# Side-chain changes in a minibinder against a Stenotrophomonas TonB domain protein

The target is a TonB C-terminal domain-containing protein from Stenotrophomonas.

Target sequence: MLWMVMMAQAVAGDAGYPQAHAWAQRDEASLEPAAYTAMVDSMSEVGGAAFKRCMPTPAPQTLAAFTVVLQLDAQGRVVRTWREGEEAVARCVDAGFAGKTLFVPPKAPFYAAFEFQVEP

Starting binder sequence: MINLAFDLNVVEEGDKTFLQLDFEIFENGELVLPFSLERRVDEDPEKKLEEKRKKVQKVIDKYDGIENPDDFSLGDFILDLLPALGSRKVKVK

Every structure and binding outcome here is a computed prediction, with no affinity measurement behind it.

## K89E

Q: What happens when K89E reverses a charge on the binder's last strand?

A: The modelled interface deteriorates severely, and the start remains the running best. Binder Lys89 lies against target Glu115 and forms a salt bridge with it. Glutamate would plausibly repel that partner, though the variant cannot be placed reliably on the target.

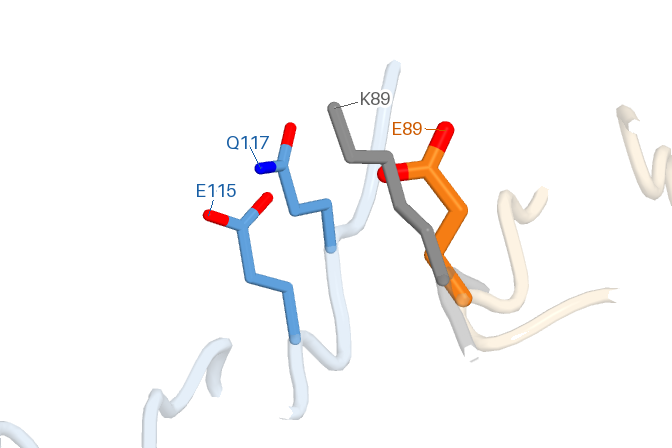
K89E beside target Glu115 and Gln117, with the old side chain gray, the new one orange and target residues blue. These views use one predicted model apiece and draw its polar contacts as dashes; the text follows the consensus of the predictions, so the two can differ.

## D42F

Q: How does the binder fare when D42F puts an aromatic ring in a loop?

A: The change is predicted to be advantageous and is carried forward. Binder Asp42 rests on target Pro33, whereas Phe42 also reaches target Tyr36, probably a better match for those rings than a charged group. Binder Arg39 additionally meets target Val40, and binder Arg88 gains a hydrogen bond to target Tyr36.

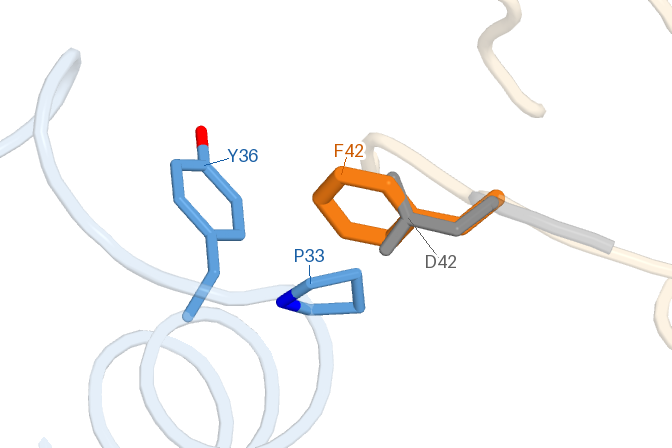
D42F with target Pro33 and Tyr36.

## R40Y

Q: What does R40Y do on the binder's third strand?

A: It is predicted to be damaging, so the binder keeps Arg40. Either side chain lies against target Tyr36, but binder Arg88 loses its hydrogen bond to that residue. The cost may therefore be indirect.

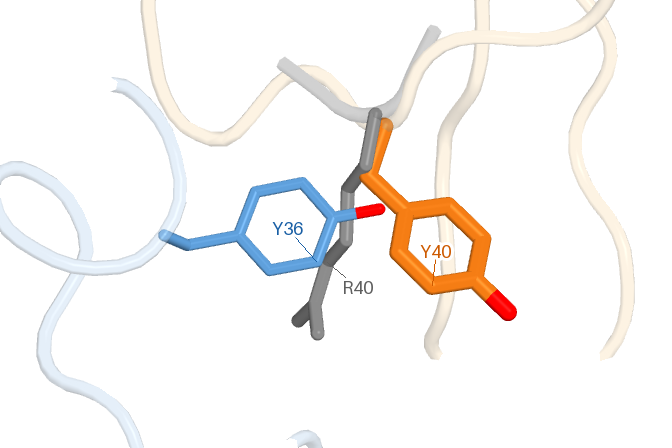
R40Y next to target Tyr36.

## L74D

Q: How does a negative charge, L74D, suit the binder's second helix?

A: The modelled interface deteriorates, and the change is dropped. Binder Leu74 sits against target Met55 and Ala59, while aspartate only grazes Ala59. A short, charged side chain seems poorly suited to this nonpolar patch. Binder Leu82 and Pro83 also lose their respective contacts with target Phe114 and Glu45.

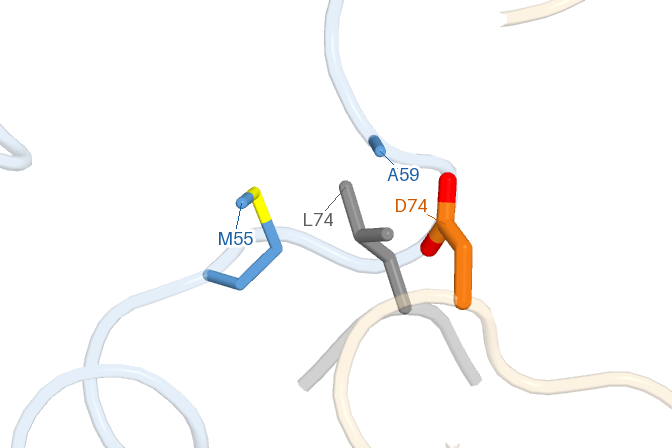
L74D with target Met55 and Ala59.

## L79P

Q: What follows when L79P places proline in the same helix?

A: The modelled interface improves, giving a new running best. Binder Leu79 contacts target Gly48, Ala49 and Lys52; proline trades Ala49 for Phe51. Proline often strains helices, but its compact ring may fit here. The contacts explain this only partly, since binder Arg39, Leu74 and Asp76 all lose some packing.

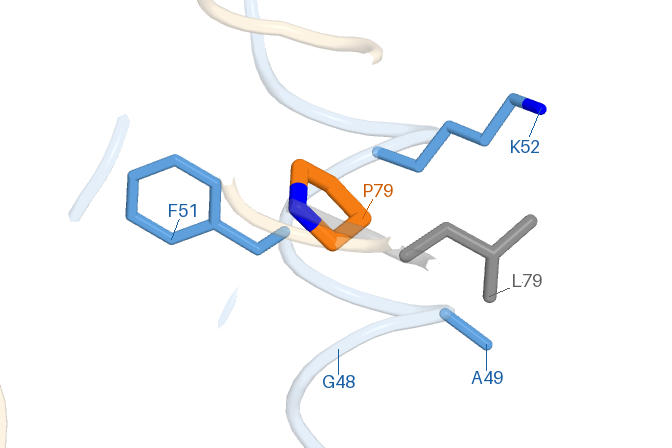
L79P among target Gly48, Ala49, Phe51 and Lys52.

## G86V and K89R

Q: What comes of pairing G86V in a binder loop with K89R on the following strand?

A: The pair is predicted to be severely damaging and is set aside. Beforehand, binder Gly86 skims target Val40, Asp41 and Ser44, and binder Lys89 pairs with target Glu115; afterwards, no dependable binding arrangement emerges. Arginine preserves the charge, so crowding or loop strain from valine is plausible, but neither change is tested alone.

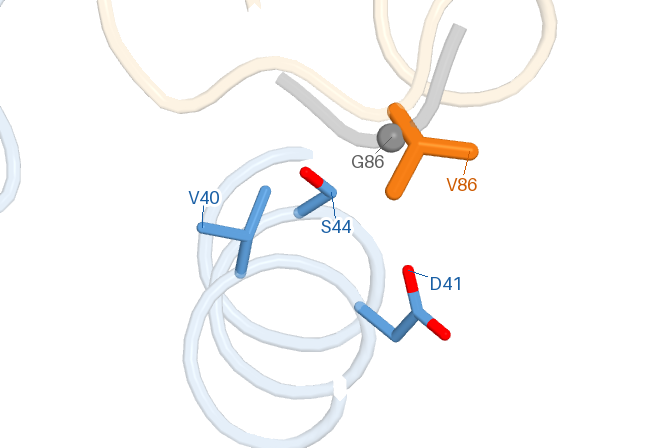
G86V near target Val40, Asp41 and Ser44.

## R88W

Q: How does the interface respond to R88W in that binder loop?

A: It deteriorates sharply in the model, so binder Arg88 stays. Arginine forms a salt bridge with target Glu28, lies across target Val40 and Met43, and hydrogen-bonds to the target backbone at Ala113 and, through its own backbone, Glu115. Tryptophan contacts target Met39, Val40, Met43 and Phe114 but makes none of those polar links. Broader nonpolar contact apparently cannot replace them.

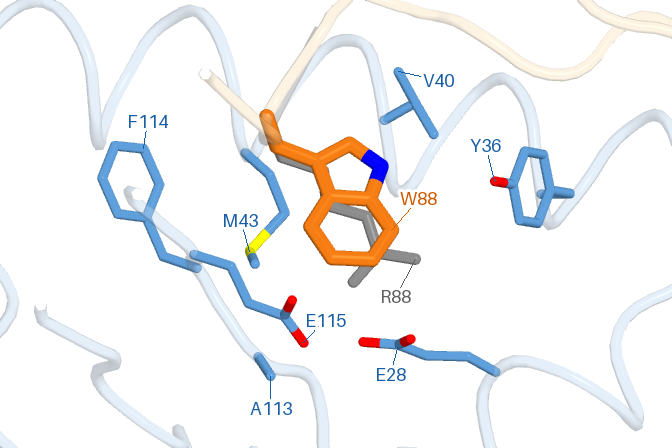
R88W with target residues including Glu28, Val40, Met43 and Phe114.

## F42V

Q: What is the effect of shrinking a binder loop side chain with F42V?

A: A large deterioration is predicted, and the running best is unchanged. Like phenylalanine, valine touches target Pro33 and Tyr36, so local contacts do not explain the drop. Farther away, binder Ile78 loses target Phe51 and binder Pro79 loses target Gly48, although binder Asp80 gains a salt bridge with target Lys52.

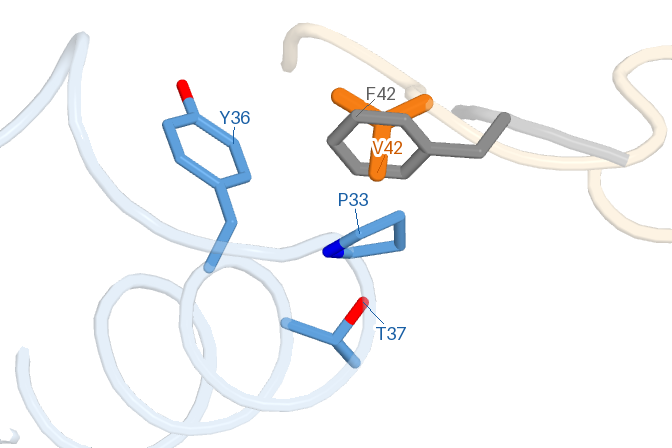
F42V beside target Pro33, Tyr36 and Thr37.

## F42V and P83N

Q: What if F42V comes with P83N in the binder's second helix?

A: The modelled interface deteriorates, and neither change is kept. Binder Val42 holds target Pro33 but loses Tyr36. Binder Asn83, like proline, only brushes target Ser44 and Glu45. The penalty is smaller than for F42V alone, so asparagine may soften it, though its own contacts do not show how.

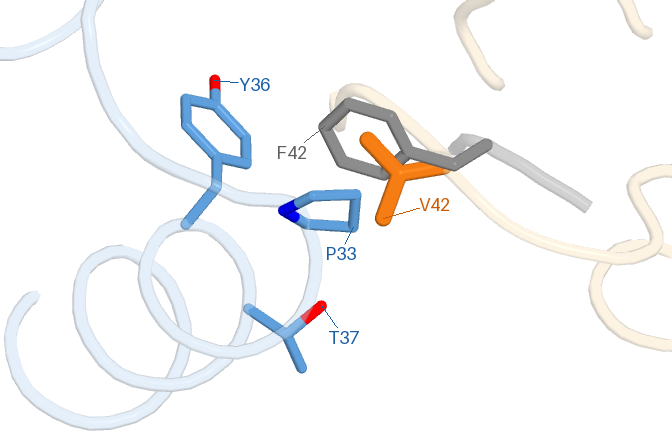
F42V in the paired variant, with target Pro33, Tyr36 and Thr37.

## R39Y and R88W

Q: What happens when R39Y and R88W exchange binder arginines for aromatic residues?

A: The combination is predicted to be highly damaging and is discarded. The model finds no trustworthy placement for this binder. Neither ring can supply the salt bridges from binder Arg39 to target Asp41 and binder Arg88 to target Glu28, which may be why.

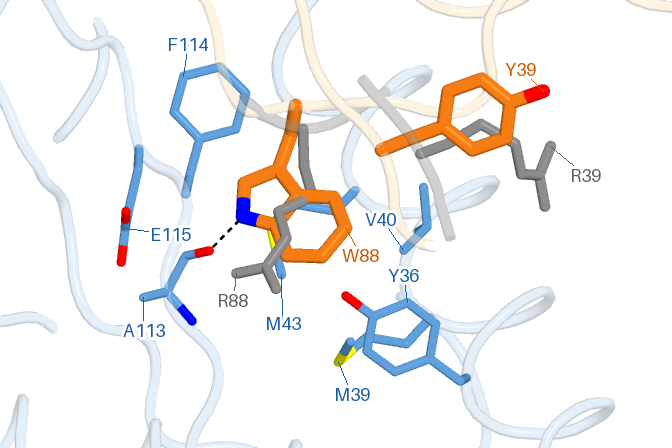
R88W and R39Y with target residues including Tyr36, Val40, Met43 and Phe114.

## F42I

Q: How does isoleucine compare with phenylalanine in the binder change F42I?

A: The modelled interface deteriorates greatly, so binder Phe42 remains. Isoleucine keeps target Pro33 but loses Tyr36. Binder Glu43 picks up contact with target Pro33, while binder Arg88 loses target Val40. Being hydrophobic appears insufficient here, and shape probably matters too.

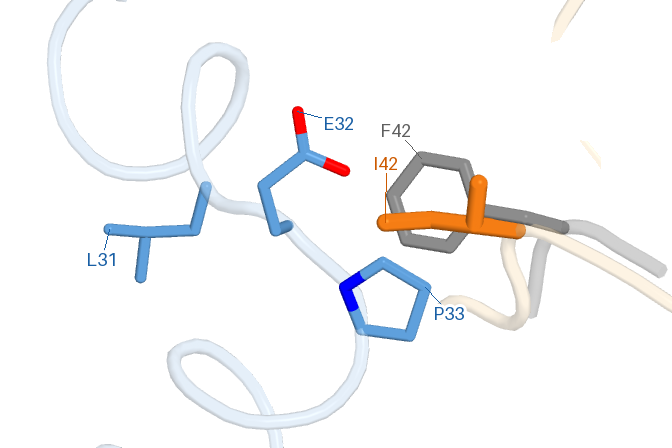
F42I near target Leu31, Glu32 and Pro33, with the old binder overlaid on the new pose.

## R39V and R88N

Q: What results from shortening the binder arginines with R39V and R88N?

A: This variant is predicted to be damaging and is not retained. Binder Val39 touches target Tyr36 in place of the salt bridge to target Asp41. Binder Asn88 keeps target Met43 and the hydrogen bonds to the target backbone, but loses target Glu28 and Val40. The missing charge pairs are a likely cost, though their shares cannot be separated.

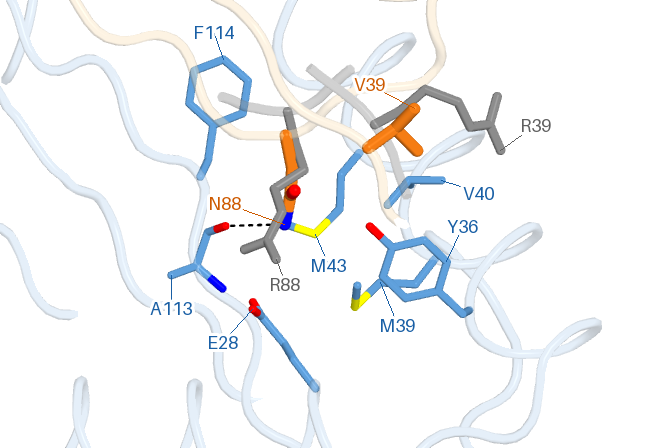
R88N and R39V with target residues including Glu28, Tyr36, Met43 and Ala113.

## G75S and D76Y

Q: How do the neighbouring changes G75S and D76Y suit the binder's second helix?

A: Together they make the modelled interface deteriorate, and the running best stands. Binder Ser75 settles against target Met55, which glycine hardly reaches. Binder Tyr76 leans on target Lys52 without aspartate's salt bridge, and binder Ile78 loses target Phe51. These losses may outweigh the gains, but neither change can be blamed alone.

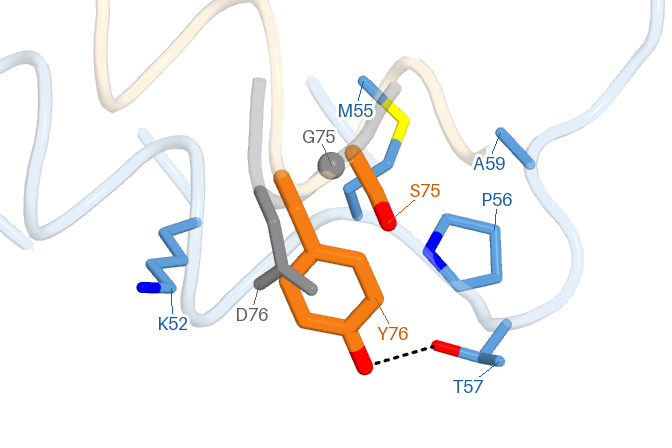
G75S and D76Y near target Lys52, Met55 and Ala59.

## L74Y and R88W

Q: What does the binder's interface look like with both L74Y and R88W?

A: It deteriorates severely in the model, and both changes are left behind. Binder Tyr74 makes fuller contact with target Ala59 than leucine now does. Binder Trp88 covers target Tyr36, Met39, Val40, Met43 and Phe114, and this time keeps the backbone hydrogen bonds. That suggests tryptophan's problem is its bulk or the lost salt bridge to target Glu28, even though binder Lys89 now pairs with that glutamate.

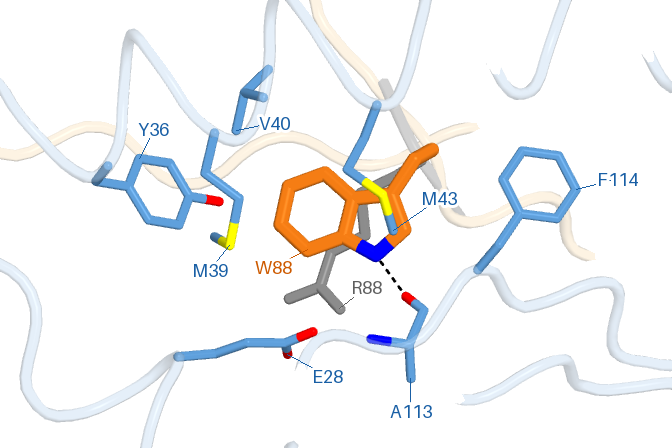
R88W among target residues including Glu28, Tyr36, Met39 and Phe114.

## K91V

Q: What happens when K91V removes a charge from the binder's last strand?

A: The modelled interface improves, and this variant becomes the running best. Binder Lys91 scarcely meets target Gln117 and Glu119, whereas valine rests against Glu119. Valine favors strand geometry and may steady the pairing with the target's strand. Binder Val92 gains target Val118, and the backbone of binder Arg40 hydrogen-bonds to target Tyr36. Binder Arg88 adds a salt bridge to target Glu115 while losing target Val40.

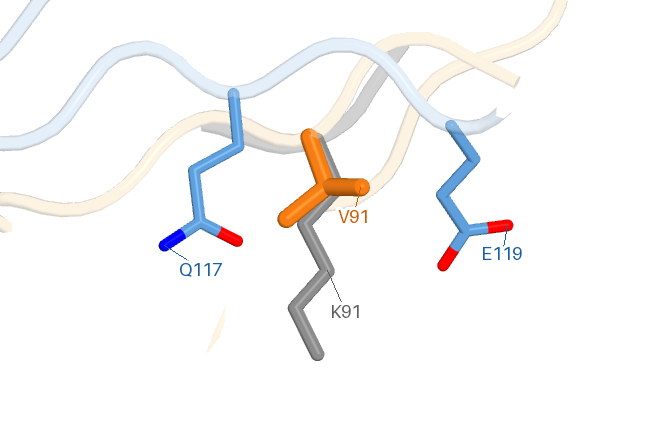
K91V beside target Gln117 and Glu119.

## F42L

Q: How does leucine serve in the binder loop after F42L?

A: The change is predicted to be damaging and is not adopted. Leucine preserves contact with target Pro33 and Tyr36, but may cover them less well than a flat ring. Despite gains elsewhere, the hydrogen bond from binder Arg40 to target Tyr36 and the salt bridge from binder Arg88 to target Glu115 disappear.

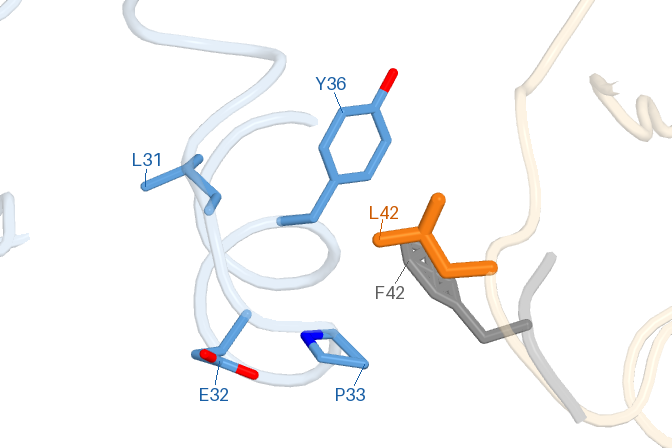
F42L with target Leu31, Glu32, Pro33 and Tyr36.

## F42M

Q: What about a flexible, unbranched side chain there, with F42M?

A: The modelled interface deteriorates, leaving binder Phe42 in place. Methionine also reaches target Pro33 and Tyr36, and binder Arg40 and Arg88 lose the same links as with leucine. Touching the same residues seems not to guarantee the same quality of fit.

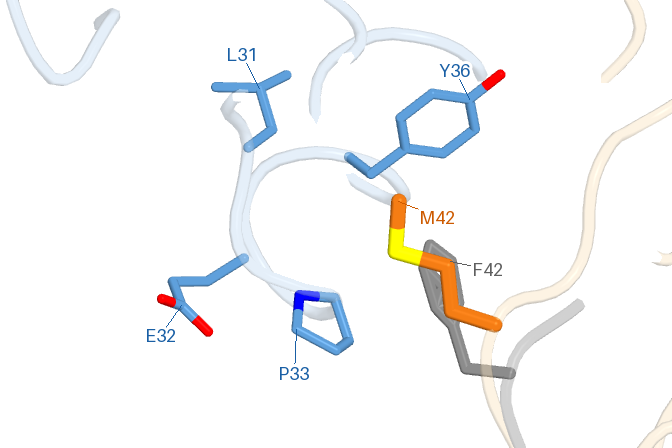
F42M with target Leu31, Glu32, Pro33 and Tyr36.

## P79G and K93H

Q: What follows from P79G in the binder's second helix together with K93H at its C-terminus?

A: The pair is predicted to be advantageous, and both are kept. Binder His93 hydrogen-bonds to target Glu119, which lysine only grazes. Binder Gly79 gives up most of proline's contact with target Gly48, Phe51 and Lys52. Binder Asp80 takes over the salt bridge to target Lys52 from binder Asp76, binder Leu33 reaches target Leu63, and binder Arg39 regains target Asp41. The new hydrogen bond or a resettled helix could be responsible, as neither change is isolated.

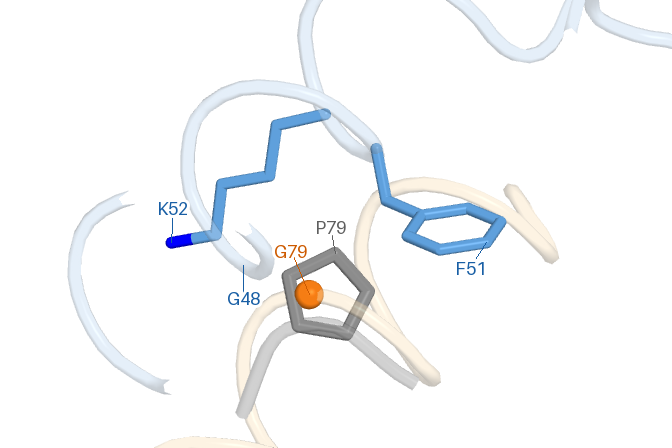
P79G facing target Gly48, Phe51 and Lys52.

## The design with D42F, L79G, K91V and K93H

This variant is the best overall, with a confidently modelled interface that is greatly improved over the start.

Final binder sequence: MINLAFDLNVVEEGDKTFLQLDFEIFENGELVLPFSLERRVFEDPEKKLEEKRKKVQKVIDKYDGIENPDDFSLGDFIGDLLPALGSRKVVVH

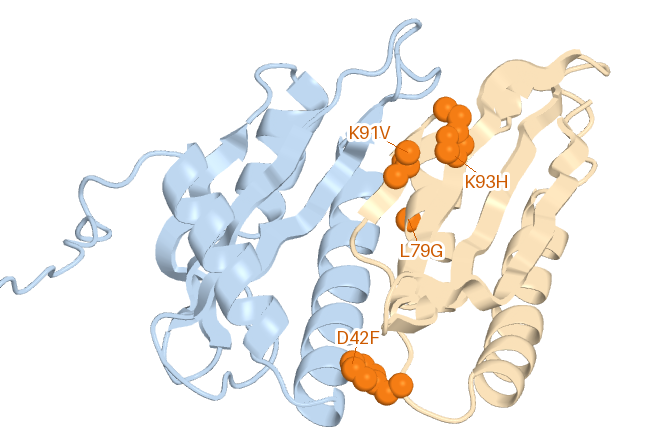
The whole final complex, with the target pale blue, the binder pale orange and side chains that differ from the start as orange spheres.

## What this target wants from a binder

The predictions favor a binder strand whose Val90 and Val92 pair through the backbone with target Glu115, Gln117 and Glu119 while covering target Phe116, with valine preferred to lysine at binder position 91. Just before that strand, binder Arg88 combines a charge for target Glu28 with packing on target Val40 and Met43. Binder Phe42 suits target Pro33 and Tyr36 better than any alternative tried, supported by binder Arg40 on Tyr36 and binder Arg39 opposite target Asp41.

Along the binder helix, the models favor nonpolar Leu74, Ile78 and Leu82 against the target surface around Phe51, Met55 and Phe114, a compact residue at position 79, and an acidic partner for target Lys52. In the binder, they disfavor negative charge at 74 or 89, tyrosine at 40, tryptophan at 88, and aliphatic replacements at 42, especially valine and isoleucine, which branch close to the backbone.